# Designing a minibinder against RaiA

The target is the ribosome-associated translation inhibitor RaiA from the Parcubacteria group.

Target sequence: MRLGNIKATNIELTPAIREYVEEKLAYLDELLPSDPSIMADVEVGKTTHHHQKGDVMRCEVNLQVPGALLRVEKTEKDLYKAIDKVKDHLARQIKDWRGRQIGKHRGPRPGKE

Starting binder sequence: KPKKEYLVRIARRFDDEDDDENDKVYIDYTFTVDGDDDDEDDLIDLINDYKQDPDYDYYVYELQ

Here is the predicted structure of the unmutated complex.
């Protein structure tokens, strides 16, 4: 997979944050097929909504794969936790997407009819 | 033969992994259907797979 960009909004994009994001993307890349069109875009930061008290840390990843866009957005009190949860959800979505590649397999065999 | 494009958004419902109702977990599939046979079958198969899955909602949008 290609890393498009890591954006930070309302926070400083420290080397520690960058490395952590890259580590999680590397984990996801192991689940993906070898396809040069696969690209991930990442946004991390604080939300601008503080009216409910306290900062809310946000991570969003948009993972473009053949035929689909996998999008996960998580909000947590801790940015690293948000990144972890995004990675976990994306890993599940990648498995769902791969298991449903219709060109290779025509969905589940009918036990339902 | 006119081409139609569809976006099918598969939205994961809240699960046990500490999900918040404001979180977003989507898979957006894009289909191009030109009135030929198998393209519509692929779209319908996707919807039927997710329609039966209690963990997901689906939404279908026709693009112009």

Every structure and outcome here is a model's prediction, not a laboratory measurement.

## Step 1: D23E + K24W + I27N + Y50W

With D23E + K24W + I27N + Y50W, predicted affinity is far lower, and the starting sequence remains the working design. The model cannot place this variant reliably. Originally, binder Asp23 and Lys24 form salt bridges with target Lys74 and Glu73, Ile27 rests against target Leu70 and Gln93, and Tyr50 hydrogen-bonds to target Arg100. Disturbing any of these could be responsible.

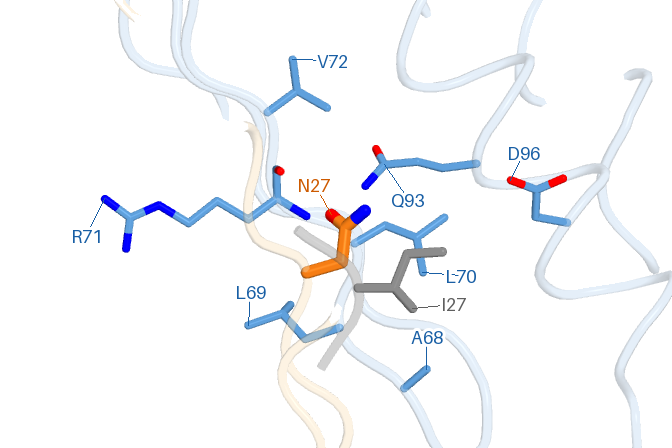
I27N laid onto the earlier pose near target Leu70 and Gln93, with the old side chain gray, the new one orange and target residues blue. Only one of the repeated predictions is pictured each time, with dashes for its possible hydrogen bonds; the text counts only contacts that most of the models share.

## Step 2: D19E + K24Y

D19E + K24Y is predicted to be neutral and is not kept. In a binder loop, Glu19 only grazes target Lys74, Asp19's former salt-bridge partner. On the binder's second strand, Tyr24 gives up the salt bridge to target Glu73 but keeps their backbone pairing and hydrogen-bonds to target Glu60 and Arg71. Gains and losses may cancel.

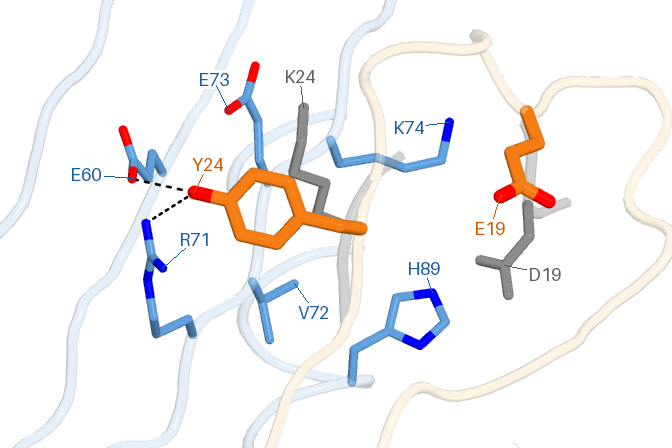
K24Y and D19E with target Glu60, Arg71, Glu73 and Lys74.

## Step 3: K1G + A11T

K1G + A11T is predicted to boost binding and becomes the working design. Neither position, at the binder's N-terminus or in its first strand, holds a lasting target contact, so the effect is presumably indirect. Elsewhere, binder Tyr26 gains a hydrogen bond to target Arg71 and binder Asp45 a salt bridge to target Arg106, while binder Tyr56 loses its hydrogen bond to target Asp96.

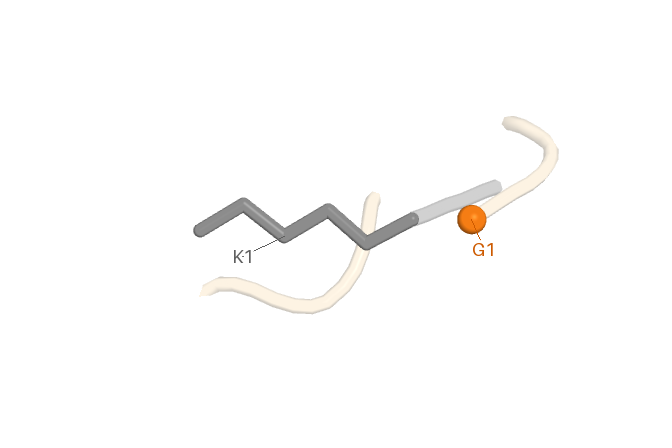
K1G, with no target residue close enough to draw.

## Step 4: D20L + I27K

D20L + I27K is much less likely to bind, by the model, and is dropped. No dependable complex emerges. Binder Asp20 has no stable contact to lose at this stage, which casts suspicion on position 27: lysine would bring a charge against the nonpolar target Leu70.

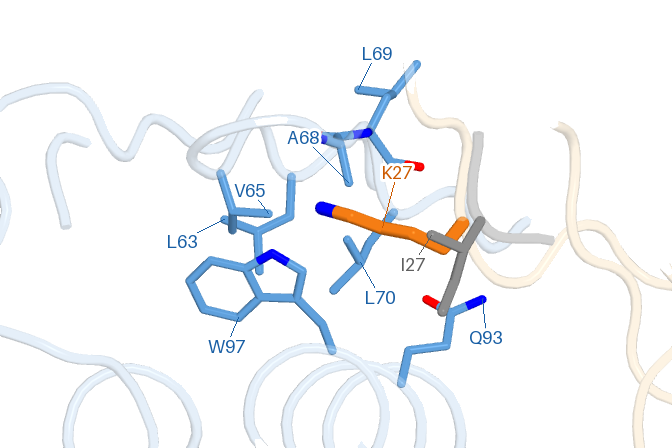
I27K laid onto the earlier pose near target Leu70, Gln93 and Trp97.

## Step 5: D23Y + D28F + D42V + Y50D

D23Y + D28F + D42V + Y50D is predicted to be strongly deleterious and is discarded. Its placement is uncertain, so only the old contacts offer clues. Binder Asp23 holds target Lys74 and Thr75, Asp28 pairs its backbone with target Leu69, and the helical Asp42 touches target Ile102. Replacing Tyr50, also helical, swaps a ring lying against target Asp96 and Arg100 for an acid that might repel Asp96.

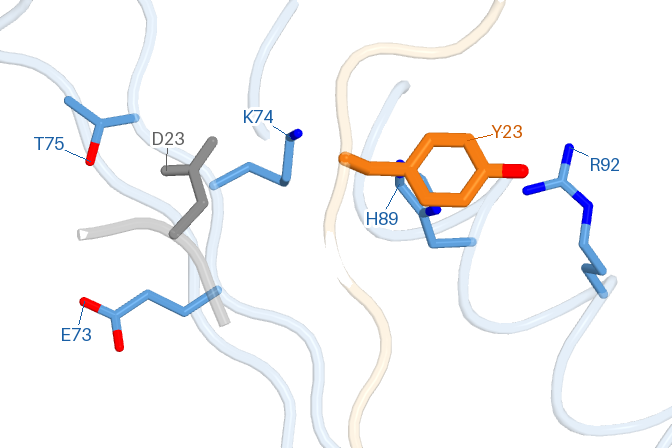
D23Y laid onto the earlier pose near target Glu73, Lys74 and Thr75.

## Step 6: F14G + E21P

The variant with F14G + E21P is predicted to bind better, and both loop substitutions are carried forward. Gly14 gives up Phe14's contact with target His89, and position 21 stays clear of the target, but neighboring binder Asn22 gains a hydrogen bond to target His49. Glycine allows unusual backbone angles and proline restricts them, so together they may favor a more suitable loop shape.

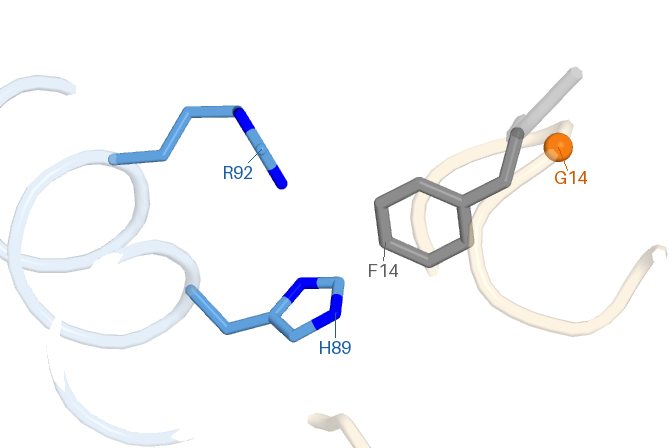
F14G with target His89 and Arg92.

## Step 7: D41F + Y50W

D41F + Y50W leaves predicted affinity about the same, so the working design stands. On the binder's helix, Phe41 lies against target His105, Arg106 and Arg109, where Asp41 made only glancing contact. Trp50 still covers target Asp96 and Arg100 but lacks tyrosine's hydrogen bonds to them, and binder Asp49 loses its salt bridge to Arg100. Added packing may merely offset lost polar contacts.

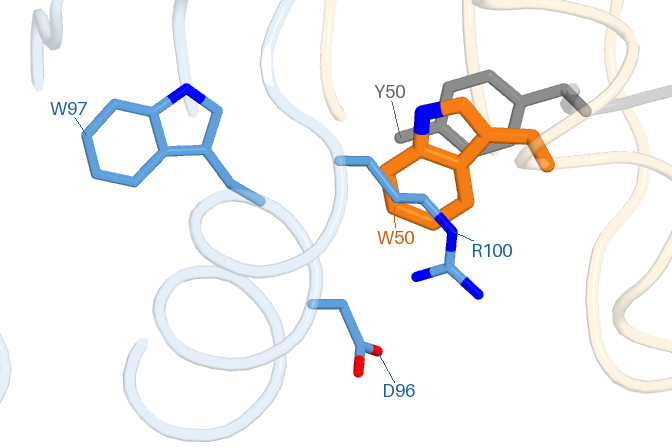
Y50W with target Asp96, Trp97 and Arg100.

## Step 8: D23Y + D38L

D23Y + D38L is predicted to diminish binding sharply and is not adopted. Binder Tyr23 still touches target Lys74, but Asp23's salt bridge to it and hydrogen bonds to target Thr75 disappear. On the helix, Leu38 loses Asp38's salt bridge to target Lys112. Both substitutions remove an acid facing a lysine, a plausible cost that cannot be divided between them.

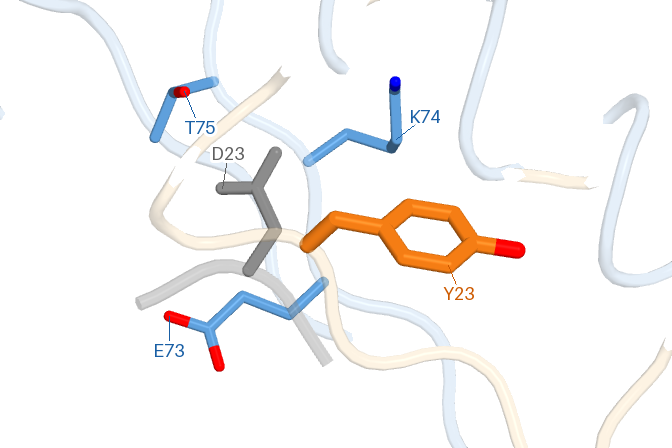
D23Y with target Glu73, Lys74 and Thr75.

## Step 9: G1K + N22D + V33N + L46F

Predicted affinity is much lower with G1K + N22D + V33N + L46F, and none is retained. Binder Asp22 loses Asn22's hydrogen bond to target His49, while positions 1 and 33 stay off the interface. Phe46 reaches target Ile102, but binder Tyr29 parts from target Trp97, and binder Tyr50 from target Asp96. The bulkier ring may displace the binder's helix.

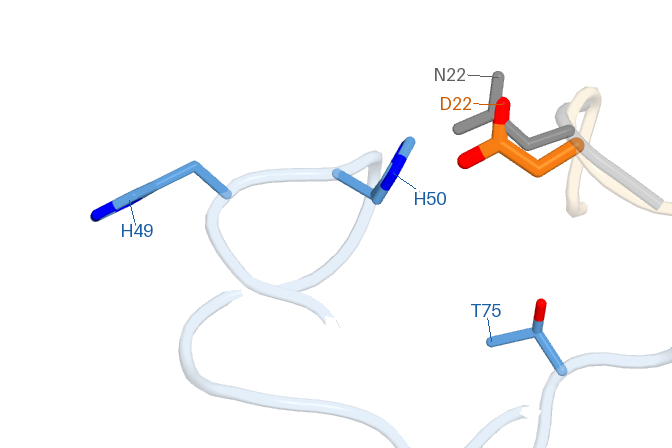
N22D with target His49, His50 and Thr75.

## Step 10: L7I + T30P + D34E + D39A

L7I + T30P + D34E + D39A is predicted to be beneficial and becomes the working design. Binder positions 7, 34 and 39 have no persistent target contact. Proline has no backbone NH, and Pro30 loses Thr30's backbone hydrogen bond to target Gly67. The contact between binder Asn22 and target His49 also goes. The contacts do not explain this gain, which may arise within the binder's fold.

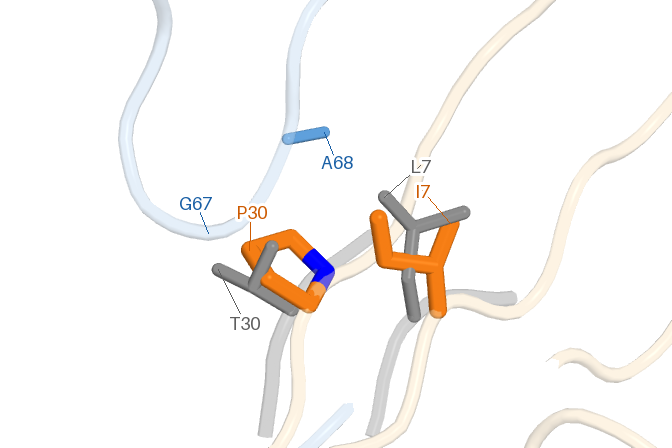
T30P and L7I with target Gly67 and Ala68.

## Step 11: Y26E + Y29H

With Y26E + Y29H, the binder is predicted to bind worse, so both tyrosines of its second strand stay. Glu26 keeps the backbone pairing with target Arg71 and trades ring packing for a salt bridge to it. His29 still touches target Ala68 but no longer Trp97. The new charge pair apparently cannot replace the lost aromatic surface.

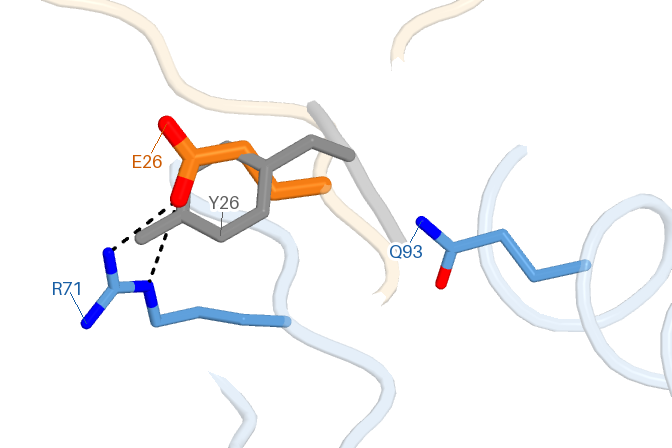
Y26E with target Arg71 and Gln93.

## Step 12: V25I + D38P + L46M + D49Y

V25I + D38P + L46M + D49Y is less likely to bind, by the model, and is set aside. Binder Ile25 preserves valine's contacts with target Val72 and His89, and position 38 is now off the interface either way. Met46 shifts from target Ile102 to Arg100, which Tyr49 also touches. However, Arg100 loses its salt bridges to binder positions 49 and 53 and its hydrogen bond to Tyr50, a likely source of the decline.

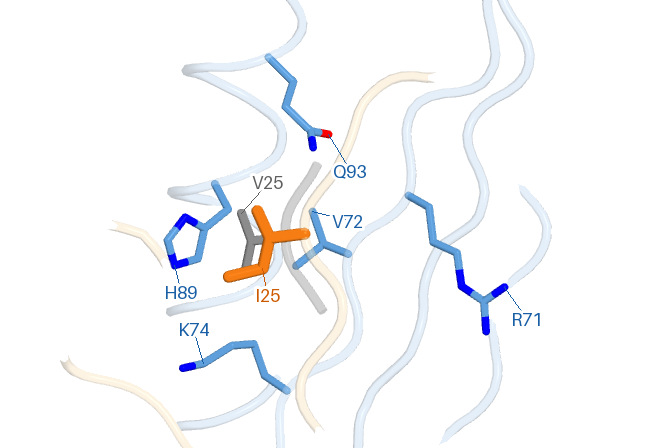
V25I with target Val72, His89 and Gln93.

## Step 13: I7L + P21E

I7L + P21E is predicted to be highly deleterious and is rejected. The model finds no convincing bound arrangement, although neither binder position has a regular target contact in the working design. Both substitutions restore starting residues, which suggests that the binder's shape has come to depend on Ile7, Pro21 or both.

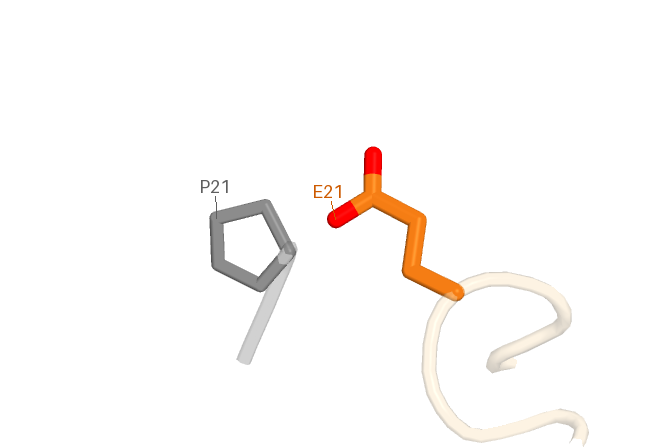
P21E laid onto the earlier pose, with no target residue close enough to draw.

## Step 14: L43I + Q52N

L43I + Q52N is predicted to diminish binding and is not kept. Both positions lie in the binder's helix, without sustained target contact, yet binder Tyr50 loses its hold on target Asp96. Isoleucine and asparagine suit helices less well than leucine and glutamine, so a subtle helix change is possible.

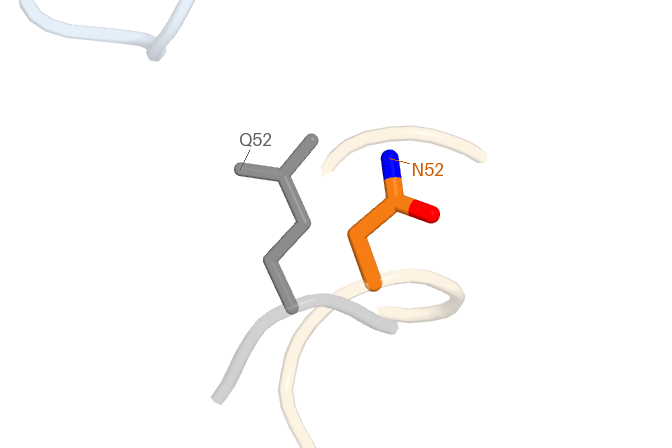
Q52N, with no target residue close enough to draw.

## Step 15: R12M + D49L

For R12M + D49L, predicted affinity is far lower, and the working design is unchanged. On the binder's first strand, Met12 keeps the contact with target Arg92 and removes a pairing of like charges, which ought to help. Leu49, however, loses Asp49's salt bridge to target Arg100. That loss may dominate, or Arg12 may have a role its contacts do not reveal.

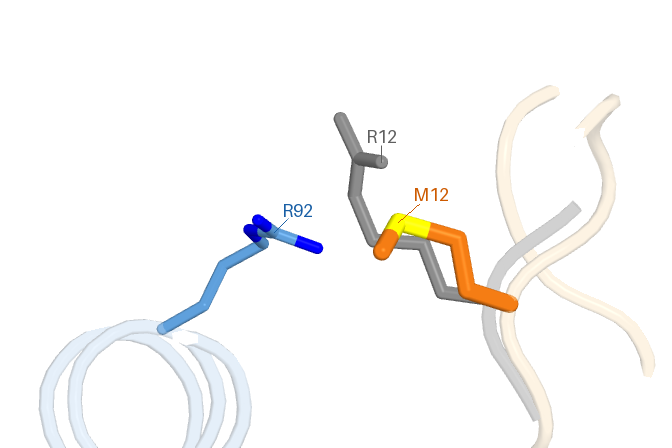
R12M with target Arg92.

## Step 16: R12I + N22Q + K24R + I27L

The variant with R12I + N22Q + K24R + I27L is predicted to bind much worse and is dropped. Binder Ile12 still touches target Arg92, Arg24 keeps the salt bridge to target Glu73, and Leu27 stays against target Leu70 and Gln93. Gln22 even adds a hydrogen bond to target His51. These contacts leave the decline unexplained, though Arg12 is again missing.

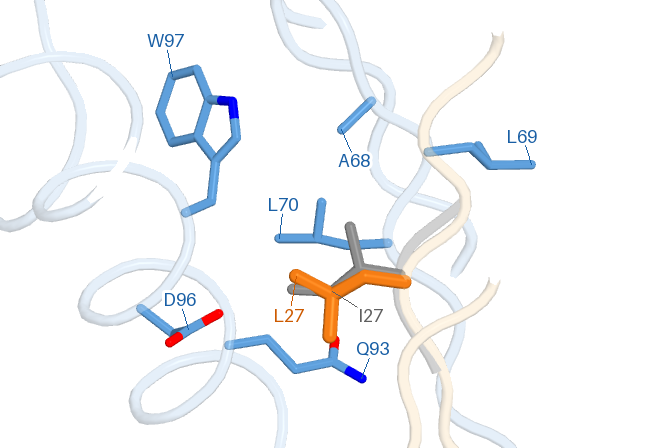
I27L with target Leu70, Gln93 and Trp97.

## The final design

The best design overall comes from step 10 and is predicted to bind far better than the start. It carries K1G + L7I + A11T + F14G + E21P + T30P + D34E + D39A, and the model is confident of its interface.

Final binder sequence: GPKKEYIVRITRRGDDEDDDPNDKVYIDYPFTVEGDDDAEDDLIDLINDYKQDPDYDYYVYELQ

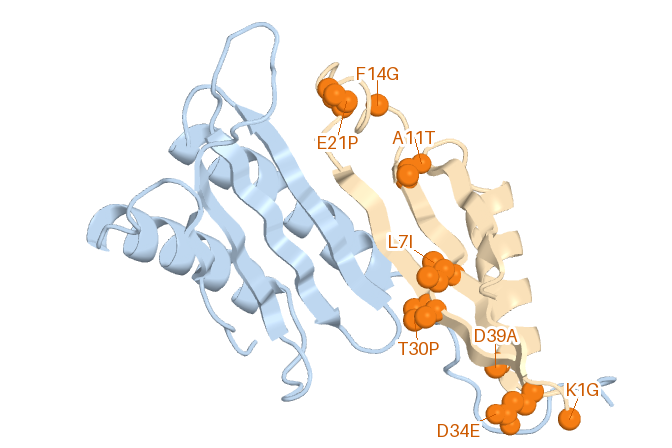
The final complex, with the target pale blue, the binder pale orange and side chains that differ from the start as orange spheres.

## What the predictions favor against RaiA

The predictions favor a binder strand whose positions 24, 26 and 28 pair through the backbone with target Glu73, Arg71 and Leu69. Along it, they favor nonpolar Val25 against target Val72 and His89, Ile27 against Leu70, and aromatic rings at 26 and 29 against Arg71 and Trp97. Position 24 appears to accept lysine or tyrosine.

Acids suit the flanking regions. Binder Asp23 engages target Lys74 and Thr75, while Asp49 and Asp53 pair with target Arg100. Binder Tyr50 adds packing and hydrogen bonds to target Asp96 and Arg100, and Leu46 meets target Ile102.

The predictions argue against replacing binder Asp23, Ile27, Asp49 or Arg12, or reverting Ile7 and Pro21 together, although no substitution was tested alone. Every predicted gain comes from changes that make no firm new contact themselves, so the model seems to favor preserving the main interface while tuning the fold and loops around it.